Side-chain replacements in a minibinder against a Saccharibacteria alpha/beta hydrolase

Target, an alpha/beta hydrolase from unclassified Candidatus Saccharibacteria (possibly one domain of the protein): MRTVLFVPGFRENLESRNYRSILNGFEAKGYKVKFVAINWSRNTVSDWVKEFDDMYQKYNPKKTILAGFSYGAIISLVSASKRSPSELWLFSLSARFHEDFPRLKKSTLRIMGKSKRRLEAFNNLRFYDLSKTVDCKTLIFVGEEEAKDDPALLERAKEAHKLIPNNQLILVSGAPHDVSNKKYIVAIEKAI

Starting minibinder, 63 residues: SAFRRLFSLVEQVPEDDDDALFFLFDLLFFASMNPPSSSSPSFQSSLEKRVDEFEELIRRRRR

Backbone model:
Amino acid sequence: MRTVLFVPGFRENLESRNYRSILNGFEAKGYKVKFVAINWSRNTVSDWVKEFDDMYQKYNPKKTILAGFSYGAIISLVSASKRSPSELWLFSLSARFHEDFPRLKKSTLRIMGKSKRRLEAFNNLRFYDLSKTVDCKTLIFVGEEEAKDDPALLERAKEAHKLIPNNQLILVSGAPHDVSNKKYIVAIEKAI
Amino acid sequence: SAFRRLFSLVEQVPEDDDDALFFLFDLLFFASMNPPSSSSPSFQSSLEKRVDEFEELIRRRRR
């Protein structure tokens, strides 16, 4: 039986949005689905990935899909680059990688340095290297409305589409930055 | 401007409030990711809404 490990957005749980509809969609197709709880607070992306990887080690990667929304997509991508799953599903992948840092002004970086450990952990994520290393079937979803609100998020998805060897970019008409939006859910169900 | 509002709020963030510090961190990242030449009304509206949310978050955390 194949399993989906679903990583939500930052500090989210099953009540934060209609995640249940997504989980039900996979379950209806015969998947076992685990909604992954991450200890977000007072931690860095490196810590979040380590926590996820420790749990992921208990699963057979050839029978496992990694799926992530927003910051959960960052975790899923990093993990998939280290231990290739059967598939990788990226929903609204956030632009928080090393290659995004040149856009930050010195004054902004100084303020962000209040969270130095957090800043350095994101700066260590080299998107080019991570993307080229992902060798499984990958689905990259972006809502068209969220792309208008956050052009950098769309740019990151396009770079993933260029760099990941085996992928499909799915632009979801009318969808905002919300994987549980009805239009997003319809697109997800069609791709299962 | 939304950037000026954001920077004026920095001093109000409690140093021991990890949620507020992360919100500030992520908001600065979001605000910076789009080019200076980006004048998209959708982006500007989204940025303003996020700054409003941040200001409300800080207000709720003050005593």

The site combines a nonpolar patch on the target (F101, L104, I111, M112, L119, F122) with charged residues (R11, R96, R118, D149, D150). Helix 2 of the binder makes most of the contacts, while helix 1 meets target I111 and helix 3 meets target K148 and D149. All structures and binding effects are computed, not measured. Each design is made from, and compared with, the best so far, called the template.

(1) L24W+F25W+S40Y. Binder F25, in helix 2, packs against target M112, R118, L119 and F122. Nearby L24 only grazes target I111, and loop residue S40 grazes target K148. The modelled interface deteriorates sharply, and no reliable binding mode emerges. Three larger side chains may crowd the site, but their effects cannot be separated.

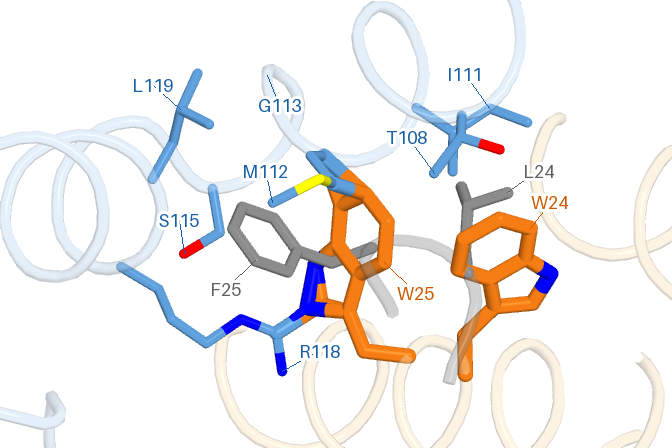
Binder F25W and L24W near target I111, M112, R118 and L119, with old side chains gray, new ones orange and target residues blue. Here and below, any dashes link polar atoms that lie close in one sampled model; the description keeps to bonds found in a majority of the models.

(2) F25M. The ring resting on target M112, R118, L119 and F122 gives way to a flexible nonpolar chain. This is predicted to impair binding severely. M25 keeps the nonpolar partners but loses target R118, suggesting that in these surroundings it covers the patch less fully.

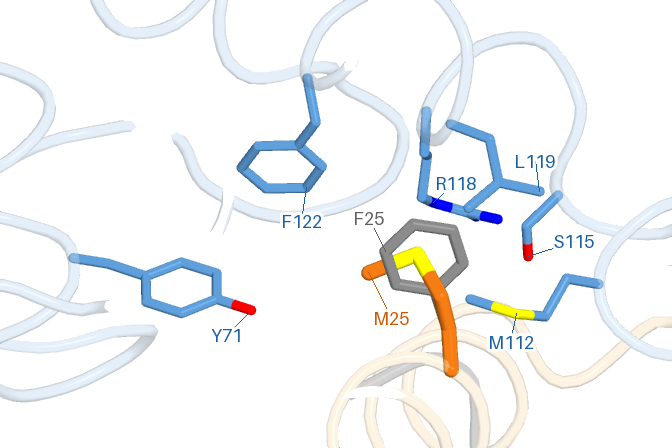
Binder F25M among target M112, R118, L119 and F122.

(3) F22K+F29Y+M33D. All three positions lie in helix 2. Binder F22 contacts target F10, W48, Y71 and R118; F29 contacts target R96, F101, L104 and M112; and M33 contacts target D100, R103, L104 and A152. The combination is expected to reduce affinity greatly, and the binder cannot be placed with confidence. A lysine near target R118 and an aspartate near target D100 could each meet repulsion, though neither is tested alone.

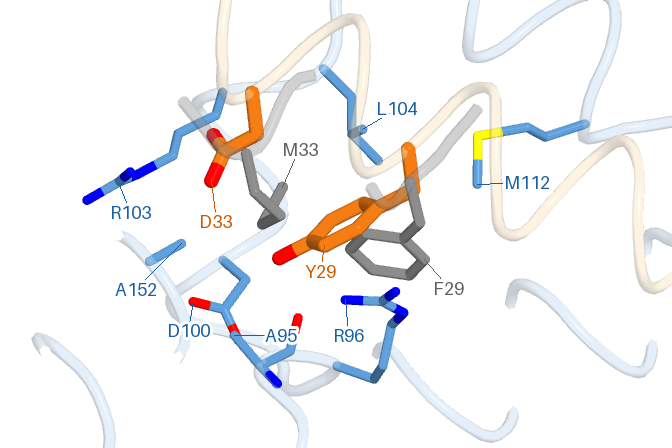
Binder F29Y and M33D, overlaid on the template's pose, near target R96, D100, R103 and L104.

(4) M33L. Binder M33, at the end of helix 2, lies against target D100, R103, L104 and A152, with a backbone hydrogen bond to R103. The replacement is predicted to stabilize the complex and is carried into the template. L33 trades target L104 for A95 and keeps the other contacts. A compact, branched side chain probably fits this spot better than the longer methionine.

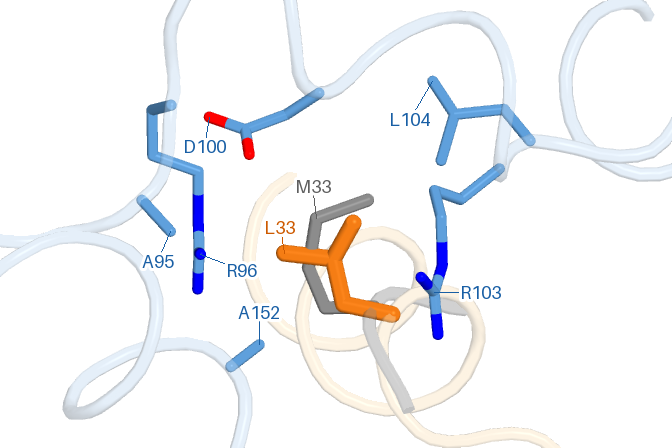
Binder M33L beside target A95, D100, R103, L104 and A152.

(5) F25W. The ring touching target M112, R118, L119 and F122 is enlarged, this time as a single replacement. The modelled interface deteriorates. W25 keeps those partners and adds target R96, but binder L33 loses target A95 and D100, and binder N34 loses a hydrogen bond that it makes to target D150 in the template. The larger ring may shift the helix and loosen its far end.

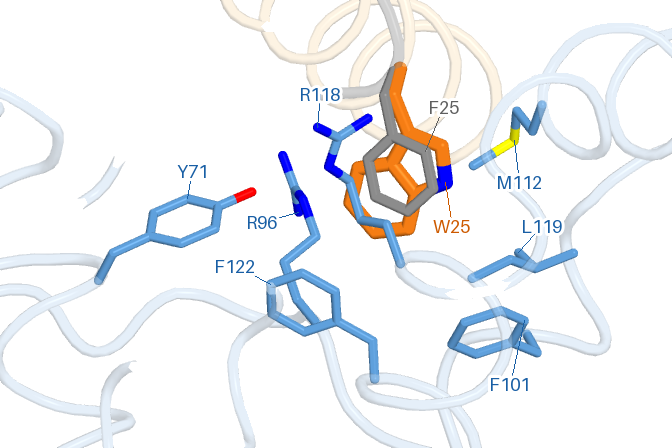
Binder F25W among target R96, M112, R118, L119 and F122.

(6) V10L+D26F+N34L. Binder V10, in helix 1, touches target I111. D26, in helix 2, forms a hydrogen bond to target Y71 and a salt bridge to target R96. N34, in the following loop, contacts target P151 and hydrogen-bonds to D150 and the A152 backbone. The set is predicted to destabilize the complex markedly, leaving no dependable pose. Phenylalanine and leucine side chains cannot make these polar bonds, a plausible cause that is not isolated here.

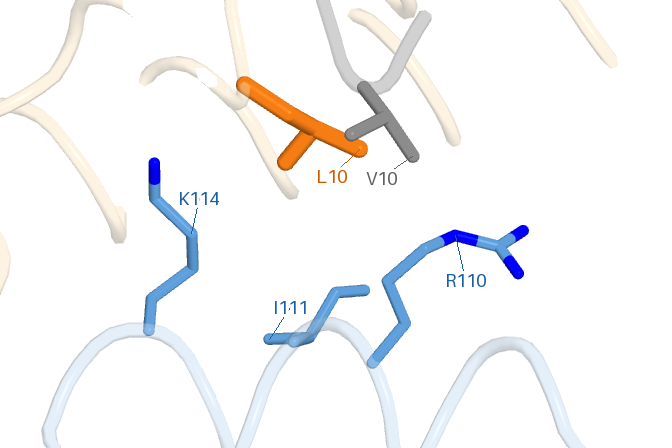
Binder V10L near target R110, I111 and K114.

(7) L33A. The binder leucine against target A95, D100, R103 and A152 is trimmed to a methyl group. A large reduction in affinity is expected. A33 only brushes target R103 and A152, and binder N34 loses its hydrogen bonds to target D150 and A152. Bulk at position 33 appears both to fill space and to hold the adjacent loop in place.

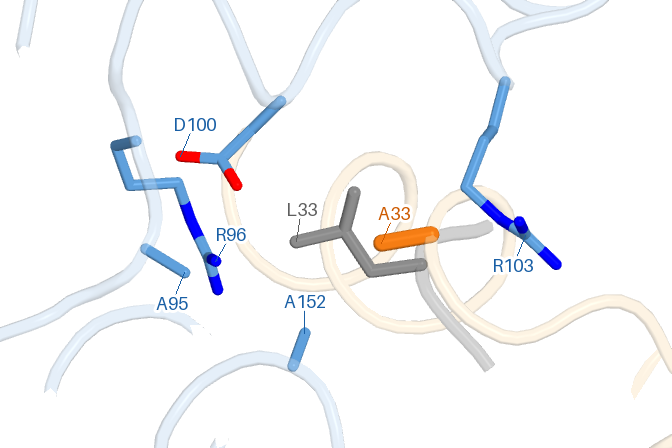
Binder L33A beside target A95, D100, R103 and A152.

(8) L21Y+D26F+N34W. Binder L21, in helix 2, makes only glancing contact with target K114, S115 and R118. D26 bonds to target Y71 and R96, and N34 to target D150 and A152. The modelled interface deteriorates greatly, with no trustworthy placement of the binder. As in design 6, positions 26 and 34 change together, so their original polar groups may matter, but their separate contributions are unknown.

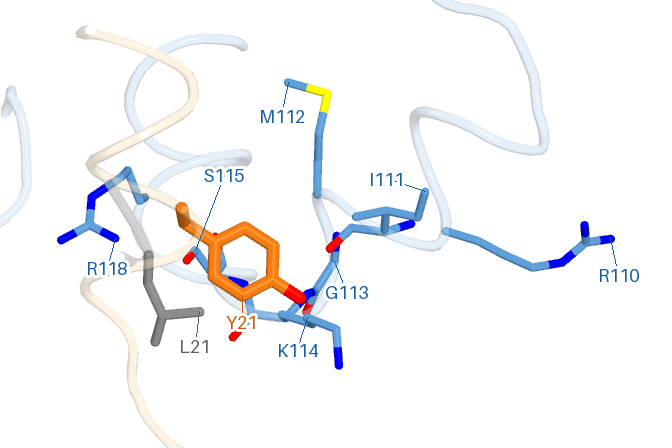
Binder L21Y, overlaid on the template's pose, near target K114, S115 and R118.

(9) F29Q. In the template, binder F29 sits among target R96, D100, F101, L104 and M112. Glutamine here is predicted to impair binding severely, and no credible complex is obtained. This single replacement isolates the importance of F29. Its broad ring probably fills a largely nonpolar hollow that a polar amide suits poorly.

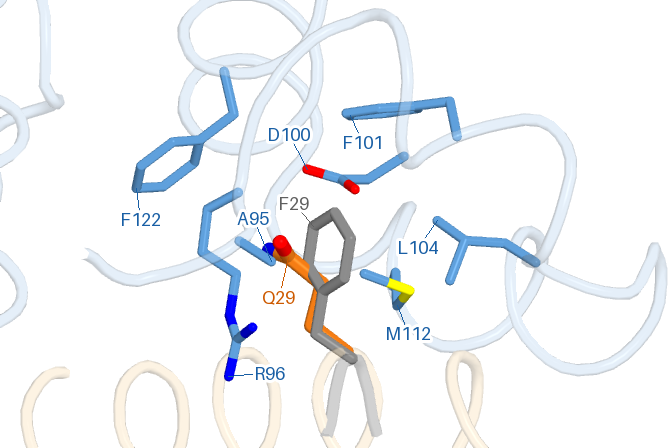
Binder F29Q, overlaid on the template's pose, among target R96, F101, L104 and M112.

(10) D19E+F25A+F30L. Within helix 2, binder D19 forms a salt bridge with target R11, F25 covers target M112, R118, L119 and F122, and F30 rests on target D150. Together the replacements are expected to reduce affinity sharply, and the binding mode becomes uncertain. Removing most of the side chain at position 25 is a likely contributor, although the other two changes cannot be excluded.

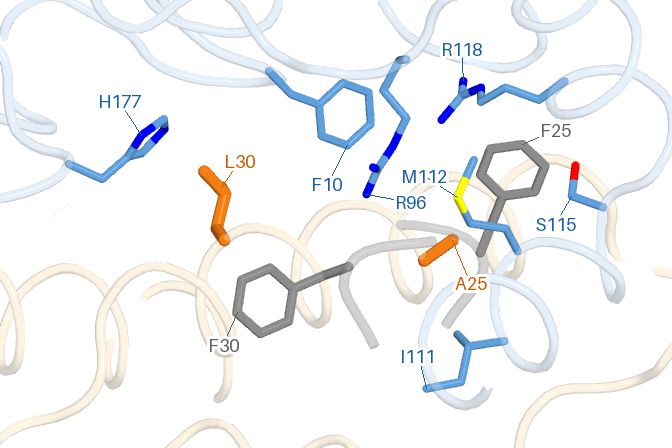
Binder F25A and F30L near target F10, R96, M112 and R118.

(11) F25D. A short acidic side chain replaces the binder ring that contacts target M112, R118, L119 and F122. The complex is predicted to be strongly destabilized, with no reliable pose. Any attraction to target R118 apparently fails to repay the lost packing and the cost of placing a charge among nonpolar residues.

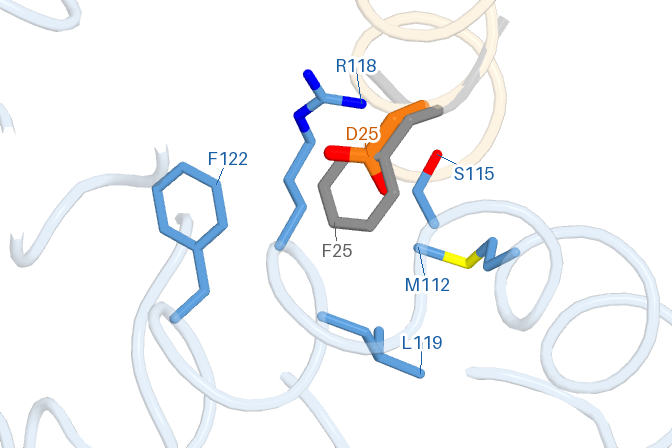
Binder F25D, overlaid on the template's pose, among target M112, R118, L119 and F122.

(12) F29L+L33V+S46D. Binder F29 occupies the hollow by target F101, L104 and M112, and L33 meets target A95, D100, R103 and A152. S46, in helix 3, touches target D149. The modelled interface deteriorates severely, and the binder's position is unresolved. Two packing residues shrink while an acid is introduced beside an acid, and any of these changes could be responsible.

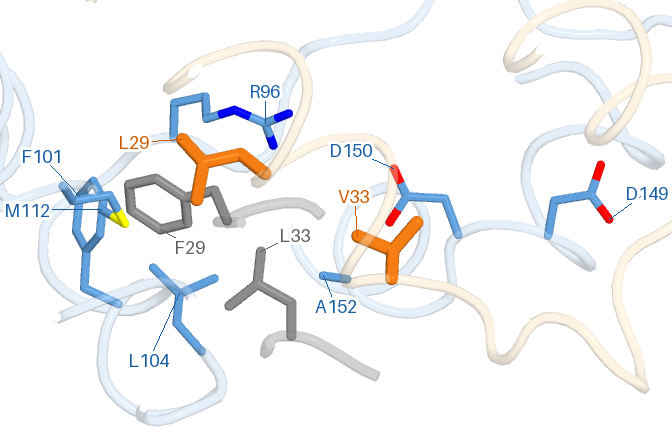
Binder F29L and L33V near target F101, L104, M112 and A152.

(13) D19Y+L21K+F29M. Binder D19 pairs with target R11, L21 skims target K114, S115 and R118, and F29 packs against target F101 and its neighbours. This design is predicted to impair binding greatly and yields no convincing pose. It removes a salt bridge, adds positive charge near basic target residues and gives up the F29 ring, so no single cause can be assigned.

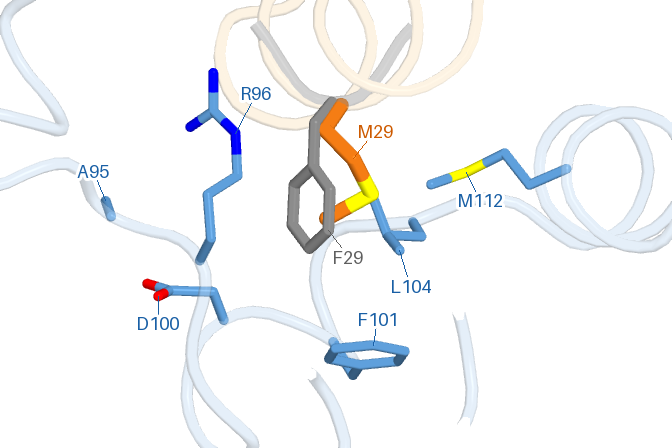
Binder F29M, overlaid on the template's pose, among target R96, F101, L104 and M112.

(14) L33I. The binder leucine contacting target A95, D100, R103 and A152 is exchanged for its isomer. Expected affinity is essentially unchanged, and the template keeps L33. I33 retains target A95, R103 and A152 but lacks the D100 contact and the backbone bond to R103, while binder S32 gains a hydrogen bond to target T108. The position seems to accept either branching pattern at this size.

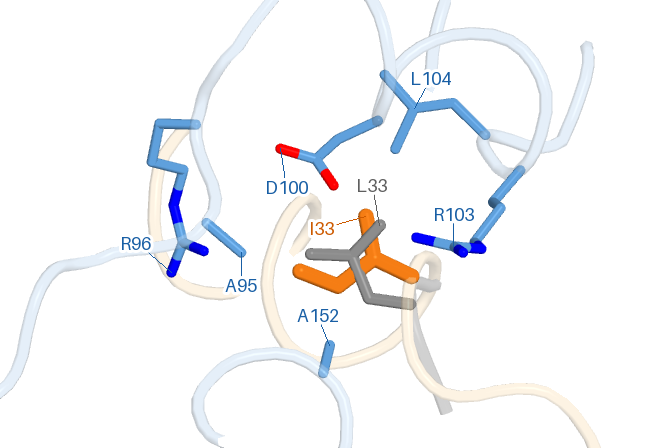
Binder L33I beside target A95, D100, R103 and A152.

(15) L28I. Binder L28, in helix 2, lies against target T108, I111 and M112. The same isomer exchange here is predicted to destabilize the complex substantially. I28 keeps all these partners, and the backbone of binder V10 gains a hydrogen bond to target K114, so the contacts do not explain the result. Branching closer to the backbone may suit this part of the helix less well.

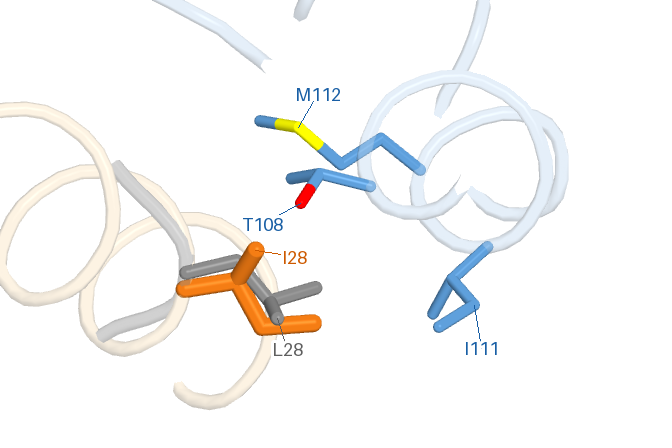
Binder L28I against target T108, I111 and M112.

(16) L21Q+F22M+F25M. Binder L21 lightly touches target K114, S115 and R118. F22 contacts target F10, W48, Y71 and R118, and F25 contacts target M112, R118, L119 and F122. The combination is predicted to improve binding and becomes the template. Q21 now packs against target K114. M22 keeps target F10 and R118, exchanging W48 and Y71 for R11, W40 and S41. M25 leaves target M112, keeps R118, L119 and F122, and adds F10 and S115. Binder E15 gains a salt bridge to target K114, and binder F23 packs against target R11 as D19 ceases to. F25M alone fares badly in design 2, before M33L, so its effect appears to depend on its surroundings. Two flexible chains a helical turn apart may repack together, but no one replacement can be credited.

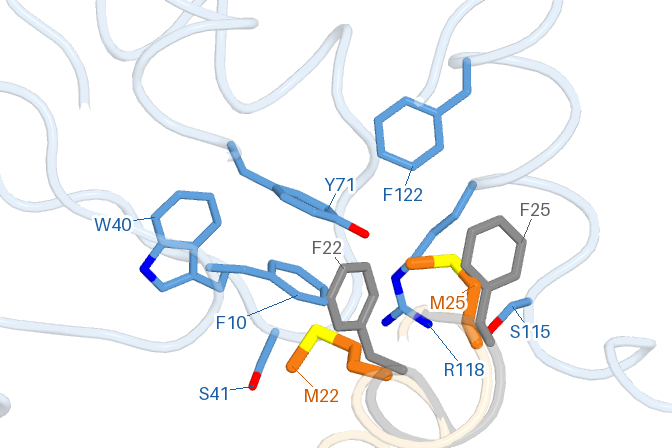
Binder F25M and F22M among target F10, W40, S41, S115, R118 and F122.

(17) V10I+S32D+S42N. Binder V10 touches target I111; S32, in helix 2, grazes target R103, L104 and T108; and S42, in helix 3, contacts target K148. The replacements are expected to reduce affinity and are not retained. I10 keeps target I111, D32 gains a salt bridge to target K105 and hydrogen bonds to T108 and the K105 backbone, and N42 hydrogen-bonds to target D149. Binder M22 also reaches target W48, Y71 and F122. However, binder F7 loses target I111, and binder E15 loses its salt bridge to target K114. These losses may outweigh the gains.

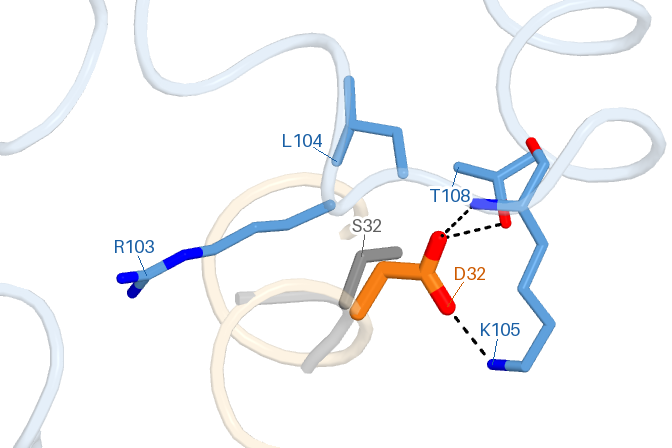
Binder S32D near target R103, L104, K105 and T108.

The best design overall is design 16, which carries L21Q+F22M+F25M+M33L. Its interface is modelled with confidence, and it is predicted to bind far better than the starting minibinder.

Final sequence: SAFRRLFSLVEQVPEDDDDAQMFLMDLLFFASLNPPSSSSPSFQSSLEKRVDEFEELIRRRRR

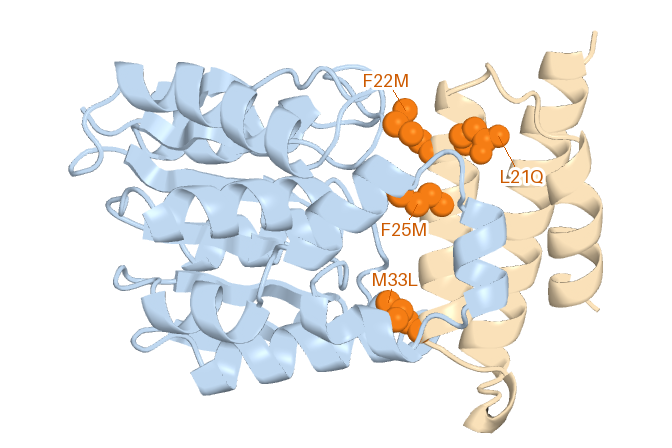
The whole final complex, with the target pale blue, the binder pale orange and side chains that differ from the start shown as orange spheres.

Against this target, the predictions favor a closely fitted nonpolar face on binder helix 2. They favor phenylalanine at binder position 29, against target F101, L104 and M112; leucine at 28, against target T108, I111 and M112; and leucine or isoleucine at 33, against target A95, R103 and A152. Binder position 25, by target L119 and F122, prefers a sizeable nonpolar side chain: phenylalanine in the starting context, or methionine in the company of Q21, M22 and L33.

Around this face, the best model pairs binder E15, D18, D19 and D26 with target K114, R118, R11 and R96, respectively, and binder N34 hydrogen-bonds to target D150 and A152. These polar residues appear worth keeping, although none is tested alone. The predictions disfavor tryptophan or aspartate at binder position 25, isoleucine at 28, glutamine at 29 and alanine at 33, as well as combinations that put hydrophobic residues at both 26 and 34. They also caution against adding local contacts at the expense of existing ones elsewhere on the interface.